A surface that mixes greasy side chains with charged ones poses a double problem: a binder has to cover the first without stranding the second away from water. Our site, on a response regulator from Oligoflexus, is such a surface, with helical valines, isoleucines and a methionine among glutamates, an arginine and neighbouring loops. The binder is an antibody Fv, with chains VH and VL. Every structure and outcome here is computed, so effects on binding are informed guesses and not measurements.

The target: MLNHPHKVVIVDDEEEVLEVIAEVVKRLFGDRVDVVAFSSSEETWEYVQHNEVRLVLSDLHLPRIHGLDLVRQIIGLNRGIQVVAITGDRSCSAAFECFMNGVHGYITKPATMQKIQDTVGQCLSHLDYWKRIIESMQEI

The starting Fv: VH: EVQLLESGGGLVQPGGSLRLSCAASGFTLSGKSLSWVRQAPGKGLEWVSAILGSGAFIYYADSVKGRFTISRDNSKNTLYLQMNSLRAEDTAVYYCAKIKLGSFSFDFWGQGTLVTVSS VL: DIQMTQSPSSLSASVGDRVTITCRASQSISSYLNWYQQKPGKAPKLLIYAASSLQSGVPSRFSGSGSGTDFTLTISSLQPEDFATYYCQQALLPPFTFGQGTKVEIK

Numbering runs sequentially along each chain. Binder residues are labelled VH or VL, and unlabelled residues belong to the target. Each round is compared with the baseline, the best design so far.

Does VH I58Y with VL P94A bind more tightly or more loosely than the starting design?

Result: Far more loosely, by prediction. In the baseline, VH I58 in CDR-H2 rests against P110, and VL P94 in CDR-L3 against M113. The variant cannot be placed reliably, so we cannot tell whether the bigger ring or the lost proline matters more.

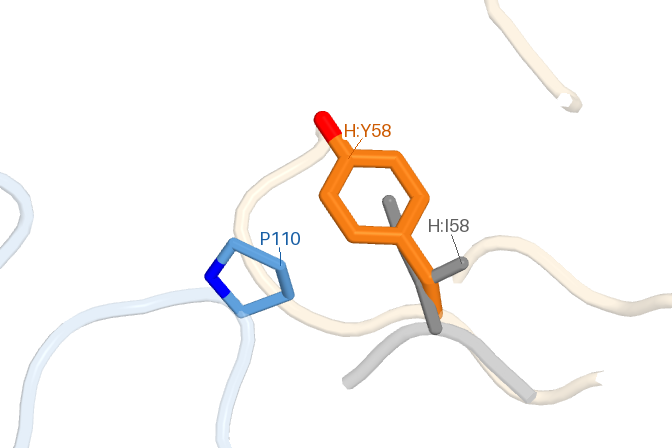
VH I58Y overlaid on the earlier pose near P110, with the old side chain gray, the new one orange and target residues blue. These views use one predicted model apiece and draw its polar contacts as dashes; the text follows the consensus of the predictions, so the two can differ.

Which way do VH K32H and VH G102H shift affinity?

Result: Neither way; predicted affinity is about unchanged, and the baseline stays. In CDR-H1, histidine gives up the lysine's salt bridge and only grazes E16. In CDR-H3, VH H102 keeps the glycine's backbone hydrogen bond to R27. The salt bridge may be dispensable, unless the second histidine compensates.

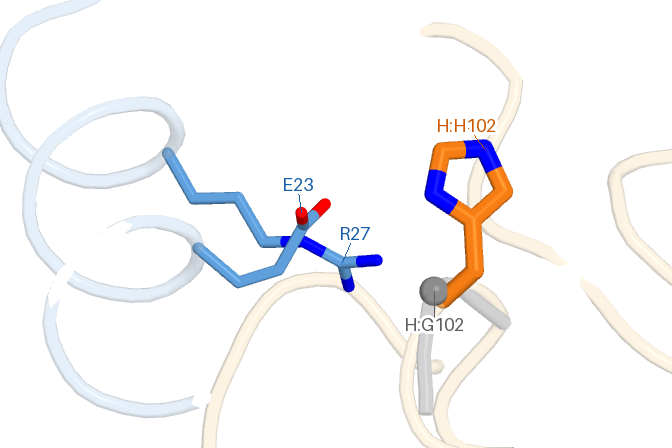
VH G102H beside E23 and R27.

What should we expect from VH L52S with VH G53A, both in CDR-H2?

Result: Binding is likely much impaired. VH L52 lies against V20, while VH G53 skims E16, V17 and V20. The variant has no dependable pose. Serine may forfeit hydrophobic cover, or alanine may crowd the helix.

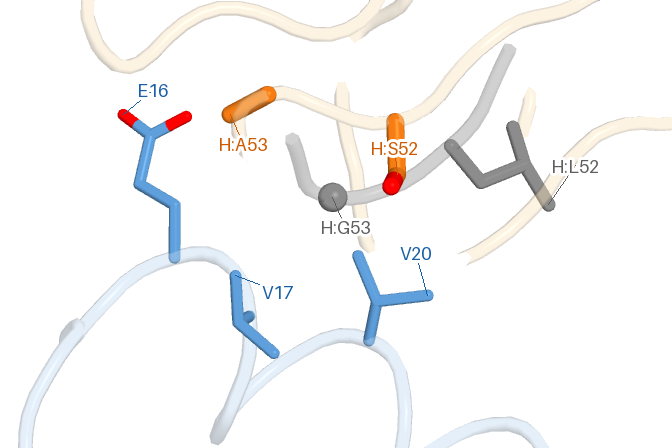
VH G53A and VH L52S overlaid on the earlier pose, with E16, V17 and V20.

Do VH S33W and VH F104Q weaken or strengthen the association?

Result: They weaken it greatly in the model. VH S33 in CDR-H1 just reaches V20, and VH F104 in CDR-H3 leans on R27. No convincing complex emerges. Tryptophan may not fit the serine's space, and glutamine removes a flat aromatic face of the kind arginine often favors.

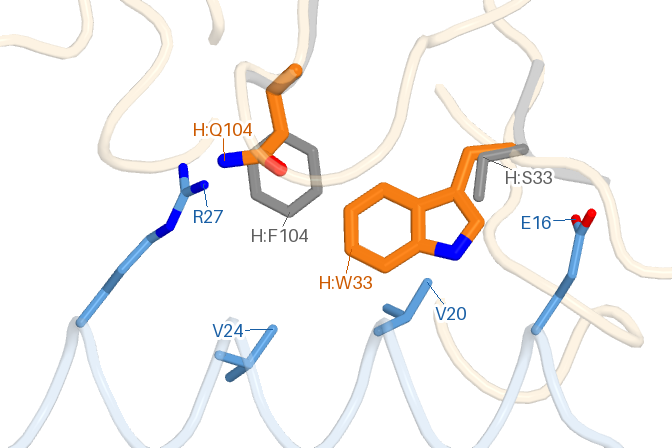
VH S33W and VH F104Q overlaid on the earlier pose, with E16, V20, V24 and R27.

True or false: a variant with VH F57G and VH S103L binds about as well as the baseline?

Result: False; it is predicted to bind far worse, and its placement is uncertain. VH F57 in CDR-H2 fills a hydrophobic patch formed by V20, I21, V24, A111 and I116, whereas VH S103 in CDR-H3 only brushes R27. Emptying that patch is the likelier cause, though neither substitution is tested alone.

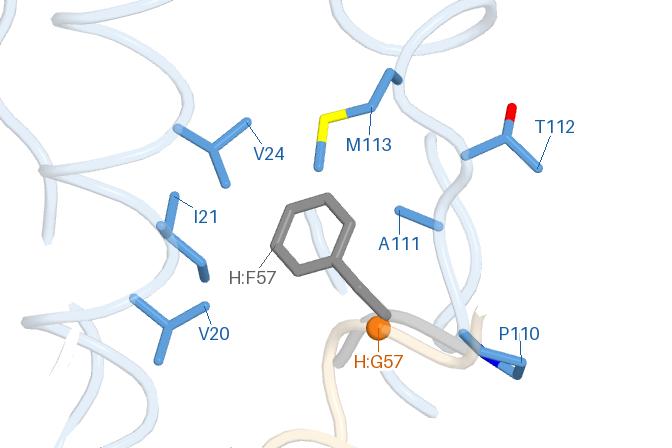
VH F57G overlaid on the earlier pose, with target residues including V20, I21, V24 and A111.

Does VH G55D, in CDR-H2, tighten or loosen binding?

Result: The model says it tightens it, making this the new baseline. Like the glycine, the aspartate hardly meets K109 and P110, so local contacts do not explain the gain. Longer-range attraction to K109 is one possibility. Elsewhere, VL L92 now nestles against R27, and VL L93 against V24.

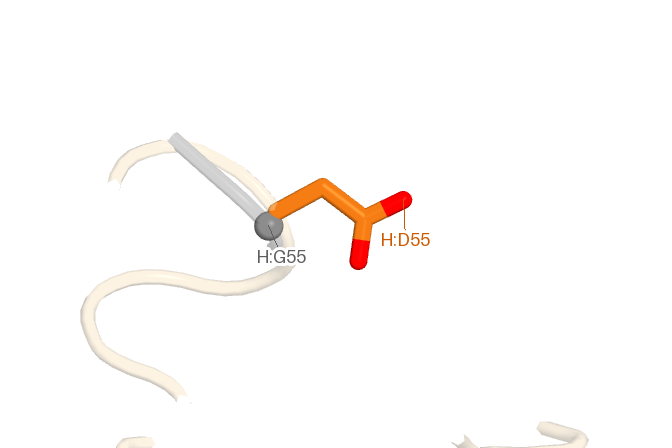
VH G55D, with no target residue near enough to draw.

In which direction do VH K32Y and VL P94F move affinity?

Result: Sharply downward, by prediction. Tyrosine trades the salt bridge for a backbone hydrogen bond to E16, and phenylalanine keeps the proline's contact with M113. VH S33 gains hydrogen bonds to E16, but VL L92 loses its bond to R27, and VL L93 leaves V24 and R27. The added bulk may unseat CDR-L3.

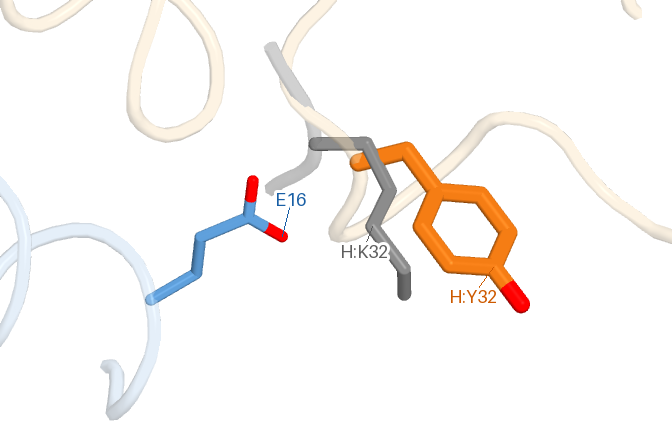
VH K32Y beside E16.

What is the expected outcome of VH Y59H with VH F104W?

Result: Binding is likely improved, and both join the baseline. In CDR-H2, histidine retains the tyrosine's packing on M113 and hydrogen bond to its backbone, while giving up contact with T112. Tryptophan holds on to R27 and extends to V24, which VL L93 releases. The wider ring plausibly covers the helix better, but the credit belongs to the pair.

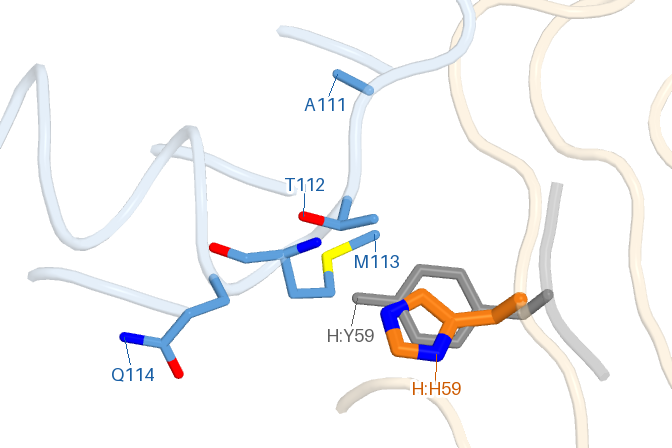
VH Y59H with A111, T112, M113 and Q114.

Is the association stronger or weaker with VH I58T and VL Y32F?

Result: Weaker, as modelled. Threonine preserves the contact with P110 and a backbone-to-backbone hydrogen bond with A111. In CDR-L1, phenylalanine lies against R27 as the tyrosine does. These unchanged contacts leave the loss unexplained, although threonine is a less hydrophobic partner for proline.

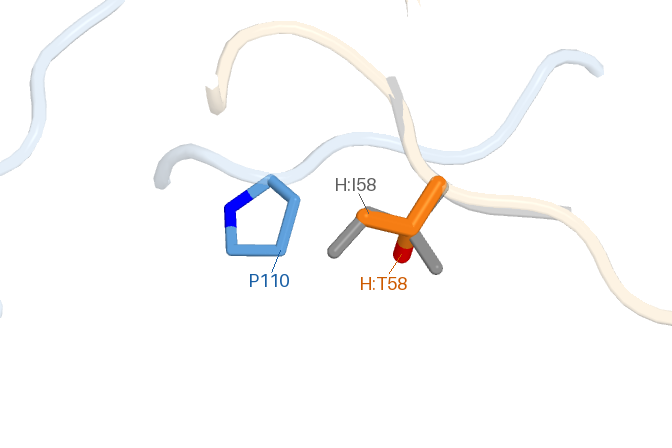
VH I58T beside P110.

Is it true that VH A56G with VH H59Y leaves binding about equal?

Result: No; computed binding is far worse. In CDR-H2, glycine loses the alanine's backbone-to-backbone hydrogen bond with A111. The restored tyrosine touches M113 but no longer bonds to its backbone. Since tyrosine makes that bond in earlier designs, a more flexible glycine-bearing loop is the likelier explanation.

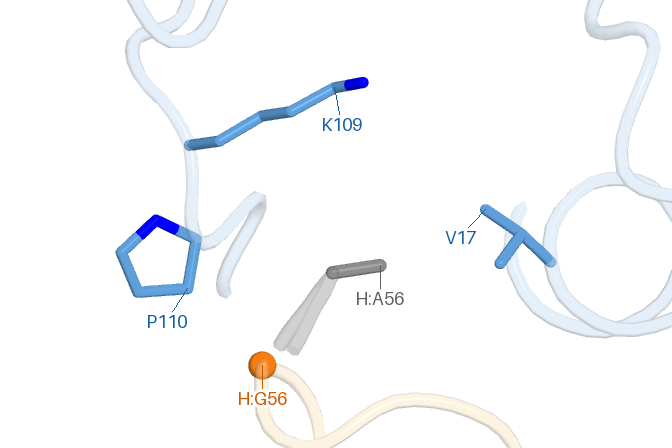
VH A56G with V17, K109 and P110.

Do VH K32S and VH S54F give a tighter or a looser complex?

Result: A looser one, the model predicts. Serine replaces the salt bridge with a backbone hydrogen bond to E16. In CDR-H2, phenylalanine settles against E14 and V17, where the old serine only skims V17. That extra packing may not repay the lost charge, or an apolar ring may suit E14 poorly.

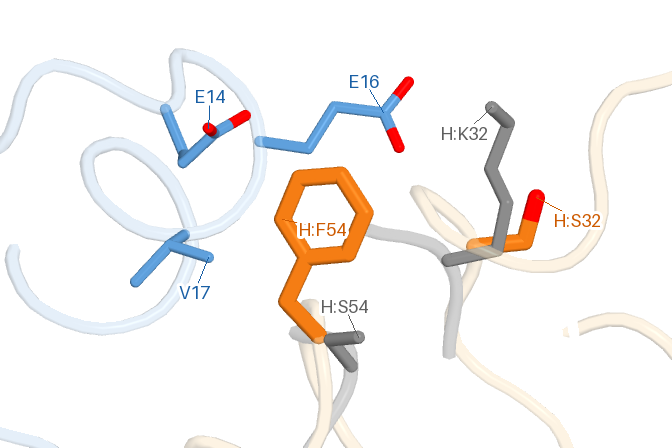
VH K32S and VH S54F with E14, E16 and V17.

Where does VH G31P, in CDR-H1, take affinity?

Result: Predicted affinity stays about level, and the baseline is kept. Glycine grazes E16 and V17, while proline presses against E14 and E16. An apolar ring presumably has little to offer two carboxylates.

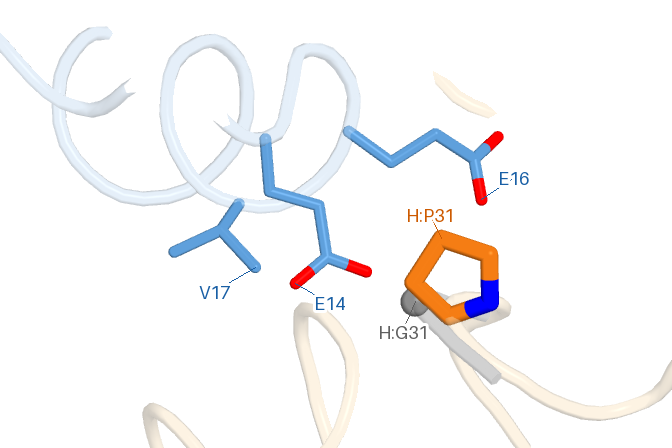
VH G31P with E14, E16 and V17.

How should VH S54W with VL P94L compare with the baseline?

Result: Binding is likely improved, so both are carried forward. Tryptophan packs against E14 and V17, as phenylalanine does, but also hydrogen-bonds to E14, suggesting that its ring NH suits this half-polar spot. Leucine maintains the contact with M113. Nearby, VH L52 gains packing on V20 and VH A56 on V17, while VH F57 and VH H59 lose theirs on M113. Neither substitution is isolated.

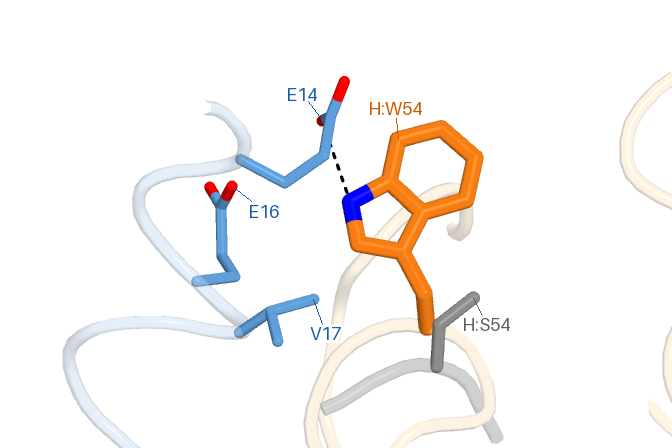
VH S54W with E14, E16 and V17.

Does VL L92W, in CDR-L3, weaken or strengthen the association?

Result: It weakens it in the prediction. Tryptophan still lies against R27, but the leucine's backbone hydrogen bond to that arginine disappears. The larger side chain may nudge the backbone out of position.

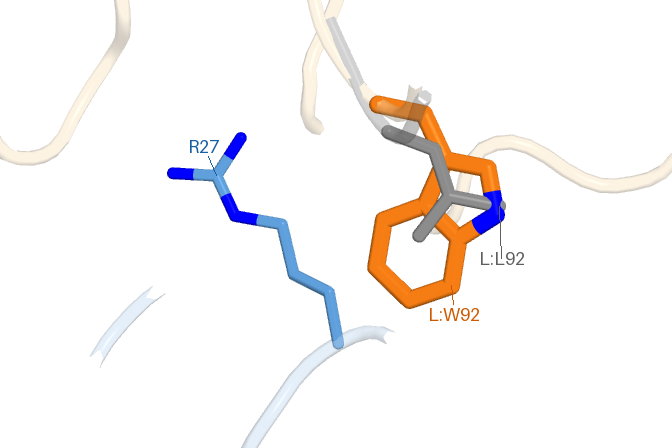
VL L92W with R27.

True or false: VH G53K with VL Y32F matches the baseline?

Result: False; modelled binding is far worse, with no trustworthy pose. Lysine might seem a natural partner for the glutamates, but the glycine it replaces skirts E16, V17 and V20, perhaps leaving no room. Both variants with a side chain here lose their pose. Still, VL Y32F, beside R27, also appears in an earlier setback and could contribute.

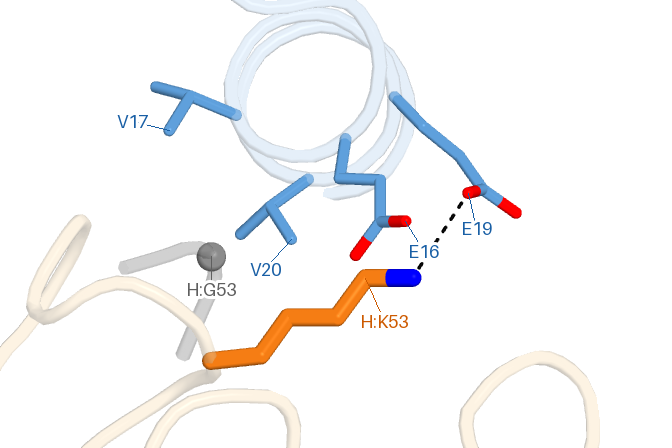
VH G53K overlaid on the earlier pose, with E16, V17, E19 and V20.

Does VL L92P bind more tightly or more loosely?

Result: Much more loosely, by prediction. Like tryptophan, proline keeps the packing on R27 but loses the backbone hydrogen bond. VH W54 also parts from E14, and VH G102 loses a backbone bond to E23. Proline's rigidity may reshape the loop enough to disturb the whole fit.

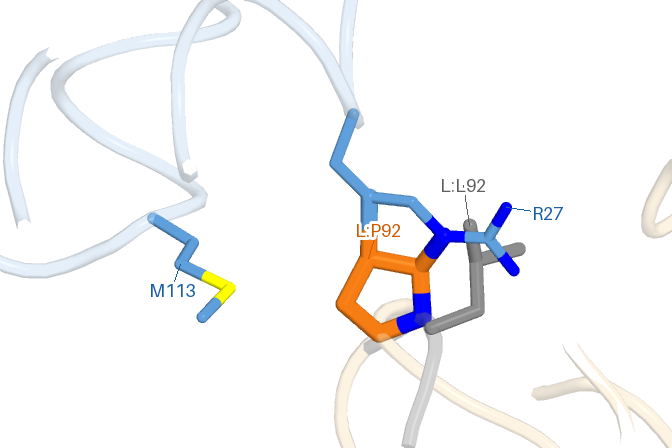
VL L92P with R27 and M113.

The best design carries VH S54W, VH G55D, VH Y59H, VH F104W and VL P94L. It is predicted to bind far better than the start, with a confidently modelled interface.

Its sequence: VH: EVQLLESGGGLVQPGGSLRLSCAASGFTLSGKSLSWVRQAPGKGLEWVSAILGWDAFIHYADSVKGRFTISRDNSKNTLYLQMNSLRAEDTAVYYCAKIKLGSWSFDFWGQGTLVTVSS VL: DIQMTQSPSSLSASVGDRVTITCRASQSISSYLNWYQQKPGKAPKLLIYAASSLQSGVPSRFSGSGSGTDFTLTISSLQPEDFATYYCQQALLLPFTFGQGTKVEIK

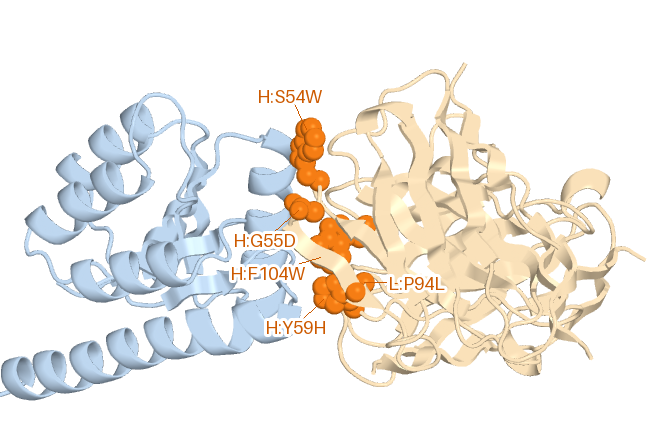
The final complex, with the target pale blue, the binder pale orange and side chains that differ from the start as orange spheres.

So what does this target want? The predictions favor a hydrophobic centre, with aromatic VH F57 in the patch around V20, I21, V24 and I116, and aliphatic residues at VH L52 and VH L101 on V20, VH I58 on P110, and VL L93 and VL L94 on M113. At the charged edges they favor rings that can also donate a hydrogen bond: VH W54 at E14, and VH W104 at E23, where it also covers V24 and R27. VH K32 supplies a positive partner for E16, though histidine is tolerated in one pairing, and an aspartate at VH position 55 helps with little direct contact.

The models also favor preserving backbone hydrogen bonds: VH A56 and VH I58 with A111, VH H59 with the backbone of M113, and VH G102, VL A91 and VL L92 with R27. They disfavor tryptophan or proline at VL position 92. Less certainly, since these changes come in pairs, they argue against glycine at VH positions 56 and 57, bulk at VH position 33, and any side chain at VH position 53.